An exposed leucine projected from a loop of the target, a bacterial methylated-DNA--protein-cysteine methyltransferase. Together with a second leucine and a valine nearby, it formed a nonpolar patch bordered by charged residues. An 88-residue helical minibinder lay across this patch, mainly through its first two helices. All structures and changes in binding were computed, with none measured by experiment.

Target sequence: MENIGAIFETQFGWMGFVGGLEGIQRICLPLPEKEQASELIRCHCQTLQDSRVLFKNEIAQIEEYFAGERKEFRVRLDFSSATPFQRRVYETLMTIPFGEVRSYGWMARKIGNEKALRAVGHANGKNKWPLIVPCHRIVGSNGSLTGFSAAGGIDLKARLLRHEGVSIIDGRVQGLKGSRGQGKA

Starting binder: SEKEIQEVLAEYVEKIEKRAPNEEEAGLQARFARILARMAYRLGLGKEFVKKLFKKIPPEKMEKLAEKYKDLDEEELEKVAEEIIKEV

Folding the sequences together gives this model.
């Protein structure tokens, strides 16, 4: 049996995702070559039946985001592979608006467990739905971009944030709202 | 199983693609077909039911349904799909 999904090109490069009846199950962030996106998706499924028509709505929204025409996604995600804790992290991430950033500390406080900073970081790093679940909008308390484990690394994180209008100087996000380190200081 | 239903859906979507005048209309029809398959799956119905459902709703009828409900959000479409399934 084949998995269903799509591999498609955006202005930032080639993406792929795996989908099911309940929604998108995994997303590959943009890569320079189609083969890179295909290989990354194949690490998580044996074969992909590419059905861009079936997922045309989802693909169109992602293309519009990269074209600067969309700031919010209205797509279904299949969270069945996420633990209850991971789901709480991802749902909280989805409340961070386009063009805004927050710190890992903010996330831990928002979830109601200020001591769970490391667990929040791990959950953020295991995000199977990057872009739509905006893990790139979480940064270190000093604005550092470190800790982004998606393919494309810190450079892609910086591109996404700049695309959203976030100012980055010397590798650090400027004007970090969620860094209100005031709560930490 | 979900995989078996997904295969039935994929075959049906191929028929939609062959008949639809453009990708936009094919996409609207495929979206509604996916929601029907989703609701059948949630109700515990198997691939044979989904095959029967898509025989009763051939691509030309799906075209009319997708157009009729094109402005509904996904939750609203799920409710309509559930009602259609009850009539099969």
């Amino acid at each position: 049996m084949e998995n269903i999904g799509a591999i498609f090109e955006t202005q930032f490069g080639w993406m792929g995702f795996v989908g099911g009846l309940e929604g998108i199950q995994r997303i590959c962030l943009p890569l320079p070559e189609k083969e890179q996106a295909s290989e990354l998706i194949r690490c998580h499924c044996q074969t992909l039946q590419d059905s861009r028509v079936l997922f045309k709505n989802e693909i169109a929204q992602i293309e519009e985001y990269f074209a600067g025409e969309r700031k919010e996604f209205r797509v279904r995600l299949d969270f069945s592979s996420a633990t209850p804790f991971q789901r709480r992290v991802y749902e909280t991430l989805m409340t961070i608006p386009f063009g805004e950033v927050r710190s890992y500390g903010w996330m831990a406080r928002k979830i109601g467990n200020e001591k769970a900073l490391r667990a929040v970081g791990h959950a953020n790093g295991k995000n199977k739905w990057p872009l739509i679940v905006p893990c790139h909008r979480i940064v270190g308390s000093n604005g550092s971009l470190t800790g982004f484990s998606a393919a494309g690394g810190i450079d892609l994180k910086a591109r996404l944030l700049r695309h959203e209008g976030v100012s980055i100087i010397d590798g650090r996000v400027q004007g970090l709202k969620g860094s209100r380190g005031q709560g930490k200081a | 199983s979900e995989k078996e239903i997904q295969e039935v859906l994929a075959e049906y979507v191929e028929k939609i693609e062959k008949r639809a005048p453009n990708e936009e209309e094919a996409g609207l029809q495929a979206r509604f077909a996916r929601i029907l398959a989703r609701m059948a799956y949630r109700l515990g119905l198997g691939k044979e039911f989904v095959k029967k459902l898509f025989k009763k709703i051939p691509p030309e009828k799906m075209e009319k349904l997708a157009e009729k409900y094109k402005d509904l959000d996904e939750e609203e479409l799920e409710k309509v799909a559930e009602e259609i399934i009850k009539e099969v």

The loop leucine, target L21, was surrounded by binder E2, I5, Q6, R38 and Y41. The second leucine, target L54, met binder L9, V13, A30 and R34.

## Round 1: E4L

E4L, in helix 1, was predicted to leave the stability of the complex unchanged. Glutamate and leucine both rested against target M1, so extra nonpolar surface at this chain end apparently offered little. The starting sequence remained the working design.

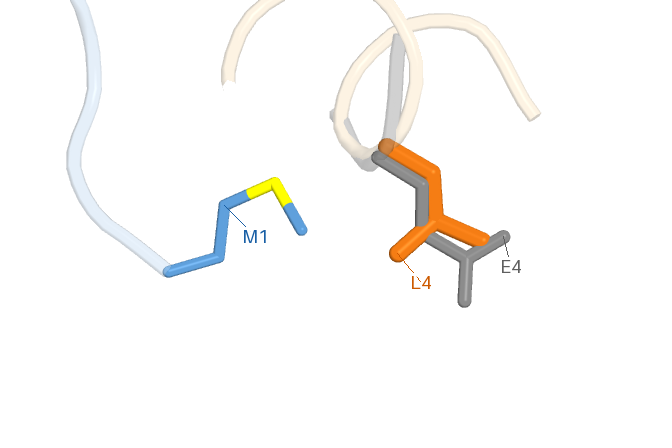
E4L is shown with target M1, with the old side chain gray, the new one orange and the target blue. Throughout, dashed lines are the polar contacts of just the one model drawn; the discussion ignores those that don't recur across predictions.

## Round 2: A10V

A10V, also in helix 1, was predicted to stabilize the complex and entered the working design. Alanine had only grazed target Q49, whereas valine lightly reached I4 and L54 as well. Its branched side chain probably filled spare room beside the nonpolar patch.

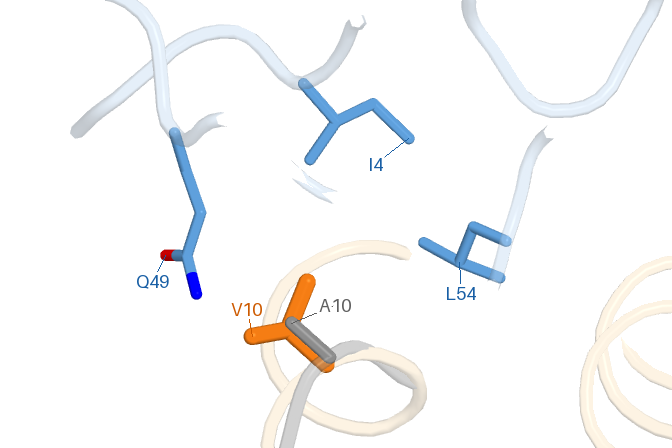
A10V is shown with target I4, Q49 and L54.

## Round 3: R31Y

Predicted stability held level with R31Y in helix 2, and the mutation was not kept. Arginine had leaned on target N57, while tyrosine found no lasting partner, suggesting that this contact contributed little.

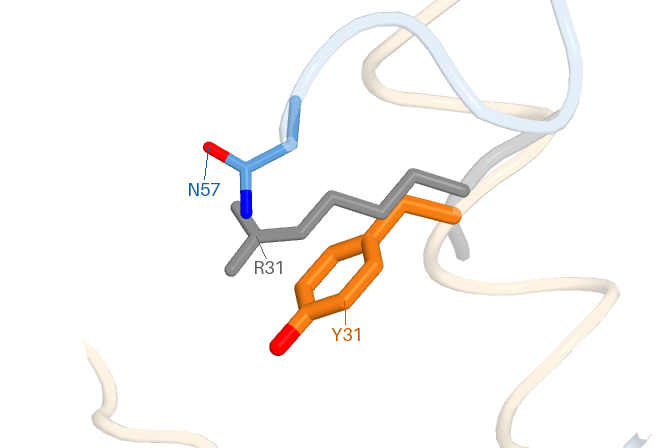
R31Y is shown with target N57.

## Round 4: F32M

F32M, in helix 2, was predicted neither to stabilize nor to destabilize the complex, and F32 stayed. Neither of these nonpolar side chains consistently touched the target.

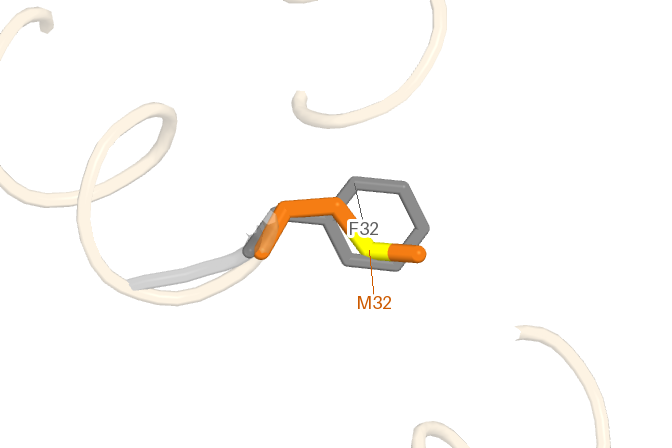
F32M is shown, with no target residue near enough to draw.

## Round 5: E23W/R34M

The helix 2 pair E23W/R34M made no appreciable difference to predicted stability and was set aside. Position 23 traded a salt bridge with target K56 for packing against R52, V53 and K56. Position 34 lost its hydrogen bond to the target's L54 backbone and its salt bridge with E58, but methionine still touched L54 and F55 and added L21. New packing may have offset the lost polar bonds.

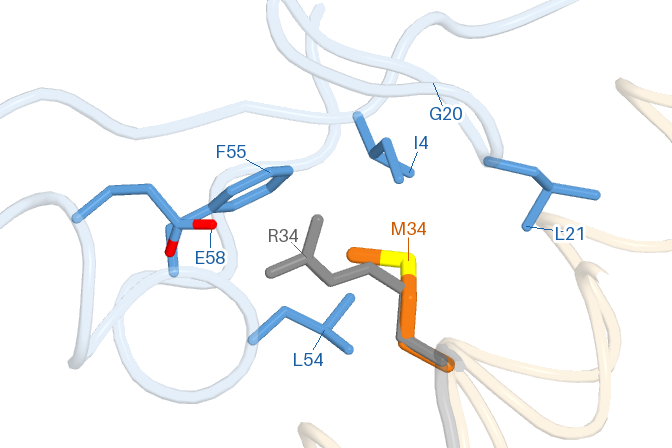
R34M is shown with target I4, G20, L21, L54, F55 and E58.

## Round 6: L9Y

L9Y, in helix 1, was predicted to destabilize the complex and was discarded. Tyrosine still met target L54, but binder E2 and K3 lost their hydrogen bonds to the target's L21 backbone and N3. New polar contacts formed elsewhere, including a salt bridge from binder E23 to target R52. The bulkier ring may have nudged the helix into a poorer fit.

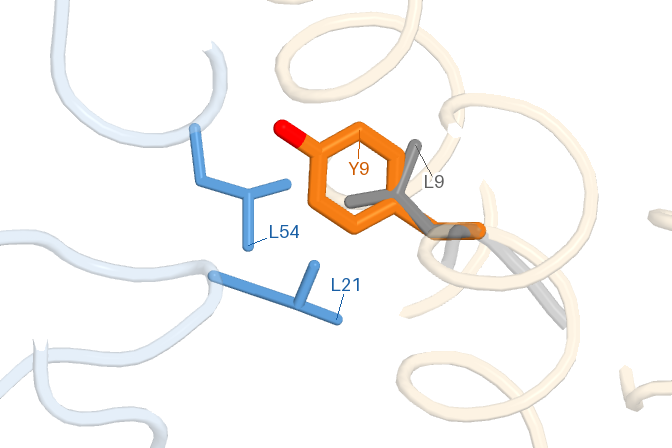
L9Y is shown with target L21 and L54.

## Round 7: R31L

With R31L in helix 2, the complex was predicted to be about as stable as before, so arginine remained. Leucine preserved the contact with target N57 that tyrosine had lost. The similar results implied a tolerant position.

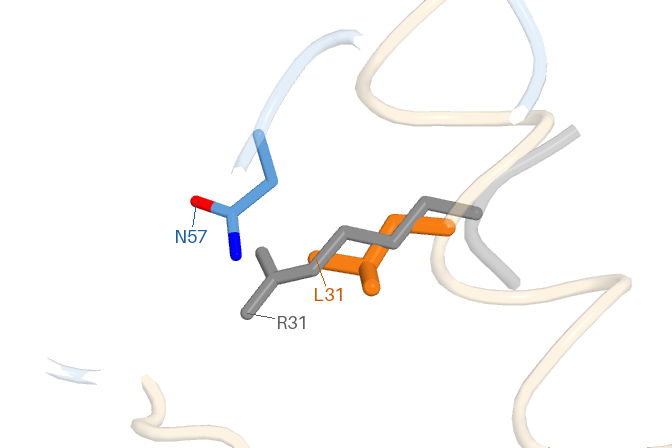
R31L is shown with target N57.

## Round 8: V10A/E23D

V10A/E23D, spanning helices 1 and 2, was predicted to destabilize the complex greatly and was dropped. Alanine gave up the light contacts with target I4 and L54, and the shorter aspartate brushed target K56 without forming glutamate's salt bridge. Reversing round 2 presumably explained part of the loss, and E23D may have added to it, although it was never tested alone.

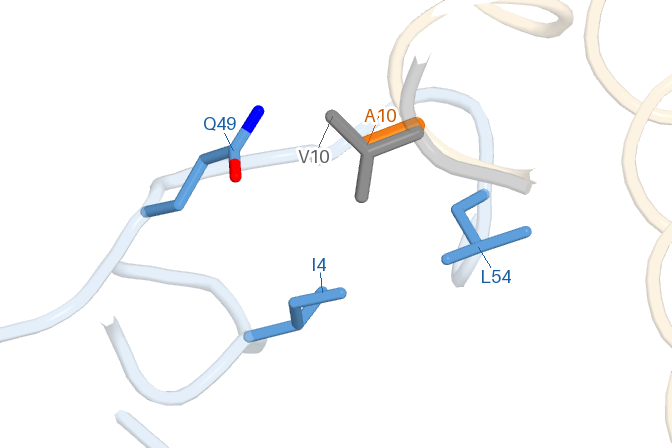
V10A is shown with target I4, Q49 and L54.

## Round 9: G27A/R34L

G27A/R34L, in helix 2, was predicted to stabilize the complex, and both mutations joined A10V in the working design. Alanine settled against target V53 and K56, which glycine had scarcely reached. Leucine kept position 34 against target L54 but gave up the backbone hydrogen bond, the F55 contact and the E58 salt bridge.

Alanine generally favors a helix more than glycine does, and leucine avoids placing a charge against nonpolar surface. Either effect could have helped, but the pairing left their shares unknown.

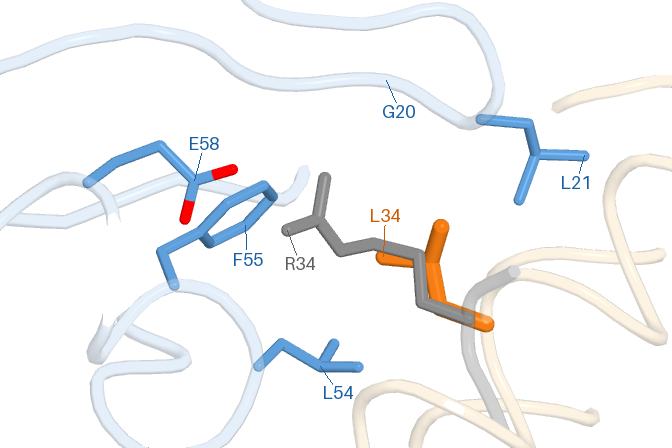
R34L is shown with target G20, L21, L54, F55 and E58.

## Round 10: L9E

L9E, in helix 1, was predicted to destabilize the complex severely and was rejected. Leucine had lain against target L54, but the variant could not be placed reliably, so its contacts were unknown. A likely cause was the cost of stripping water from a carboxylate beside the nonpolar patch.

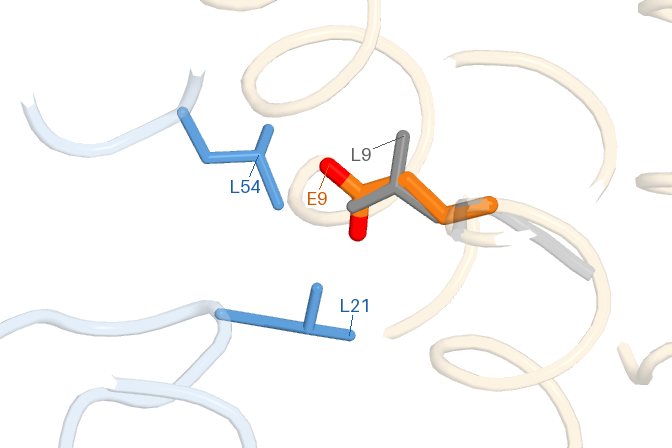
L9E is shown overlaid on the earlier design's pose, with target L21 and L54.

## Round 11: E7R/K55E

The charge reversals E7R/K55E left predicted stability essentially unaltered and were not retained. In helix 1, arginine loosened the contact that glutamate had made with target M1. Binder position 55, in helix 3, had no regular target partner with either charge.

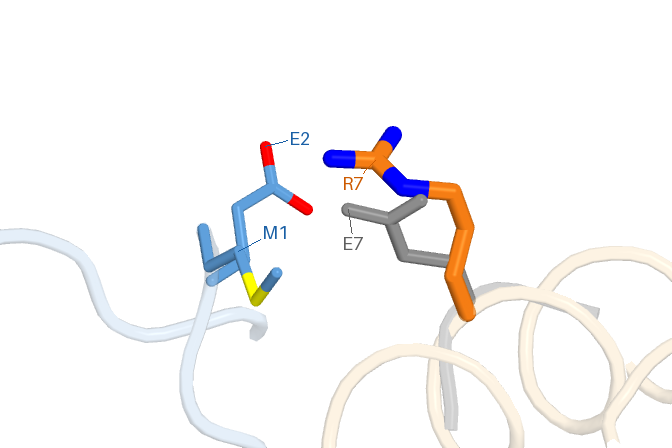
E7R is shown with target M1 and E2.

## Round 12: Y41N/D71N

Y41N/D71N was predicted to be neutral for the complex, and the working design stood. Asparagine at position 41 in helix 2 still touched target L21, suggesting that the aromatic ring was dispensable. Position 71, in a binder loop, made no persistent target contact before or after.

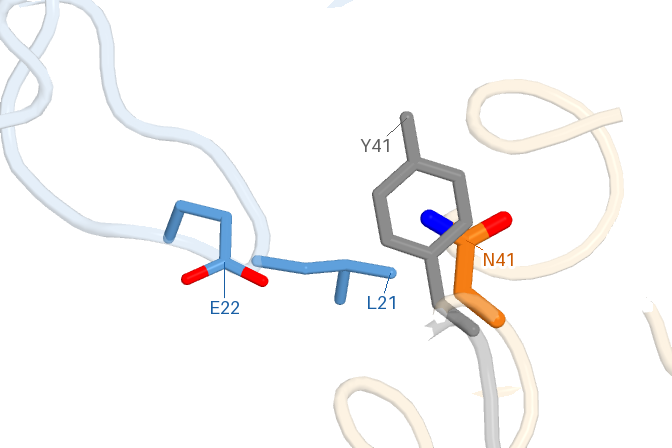
Y41N is shown with target L21 and E22.

## Round 13: E7R

Alone, E7R had no clear effect on predicted stability and was not adopted. This helix 1 position ceased to make steady contact with target M1, further evidence that the target's first residue mattered little.

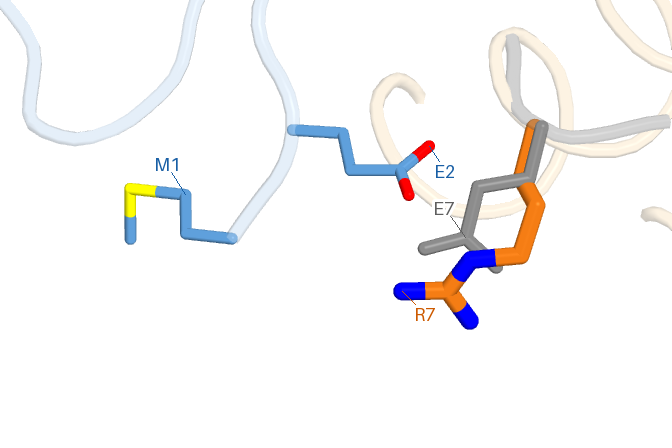
E7R is shown with target M1 and E2.

## Round 14: E2K/V10T

The helix 1 pair E2K/V10T was predicted to destabilize the complex and went no further. Lysine stayed against target L21 but lost the hydrogen bond to its backbone, although binder Q6 gained one. Threonine touched target Q49 as valine now did, but replaced a methyl group with a hydroxyl. Either the altered bonding or the added polarity could have been responsible.

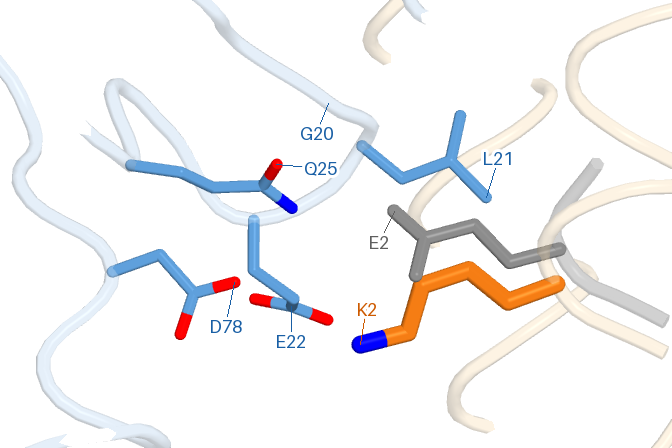
E2K is shown with target G20, L21, E22, Q25 and D78.

## Round 15: E17F

E17F, in helix 1, was predicted to destabilize the complex, so glutamate stayed. Both side chains rested on target V53, but binder E23 lost its salt bridge with target K56. The rigid ring may have disturbed this edge of the interface, though the contacts did not settle the cause.

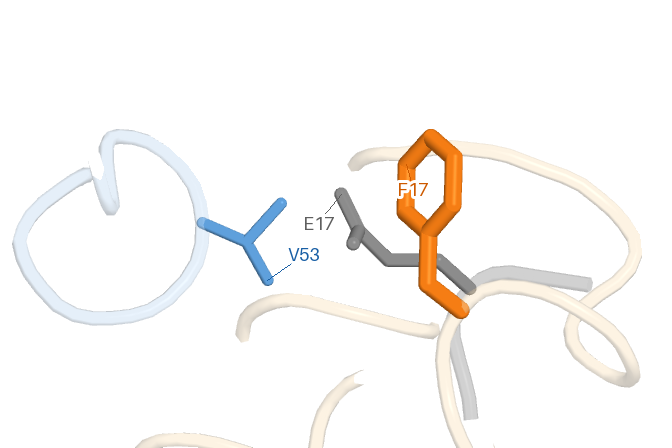
E17F is shown with target V53.

## Round 16: V13L/R42E

V13L/R42E was predicted to destabilize the complex and was not carried forward. In helix 1, the larger L13 still met target L54, while binder L9 lost that contact. In helix 2, E42 turned a salt bridge with target E22 into a meeting of like charges, and binder R38 stopped packing against L21 and E22. Crowding and repulsion were both plausible causes.

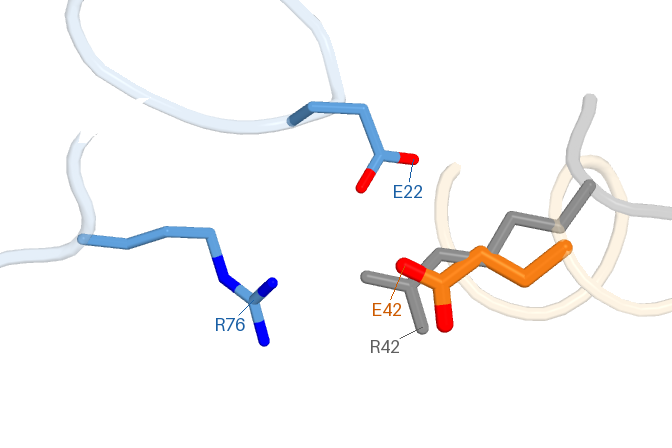
R42E is shown with target E22 and R76.

## The final design and the target's preferences

The best design was A10V/G27A/R34L, from round 9. It was predicted to form a far more stable complex than the starting binder, with a confidently modelled interface.

Final binder: SEKEIQEVLVEYVEKIEKRAPNEEEAALQARFALILARMAYRLGLGKEFVKKLFKKIPPEKMEKLAEKYKDLDEEELEKVAEEIIKEV

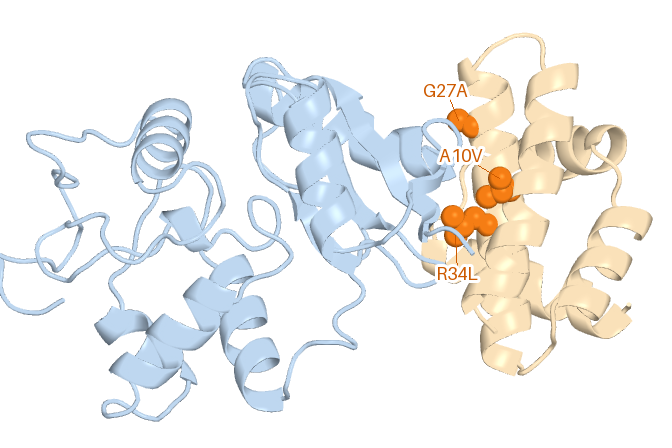
The final complex is shown with the target pale blue, the binder pale orange and the mutated side chains as orange spheres.

The predictions favored compact nonpolar side chains around target V53 and L54: leucine at binder position 9, valine at 10 and 13, and alanine at 27 together with leucine at 34. Around target L21, the best design combined packing with backbone hydrogen bonds from binder E2 and R38. At the rim it kept complementary charges, pairing binder E23 with target K56, R42 with E22, and E74 and E78 with R76, though no round isolated their worth.

Binder positions 4, 7, 31, 32, 41, 55 and 71 tolerated the mutations tried. The predictions disfavored a negative charge at 9, aromatic rings at 9 or 17, and the pairs V10A/E23D, E2K/V10T and V13L/R42E. Overall, they favored a close aliphatic fit on the patch over added bulk.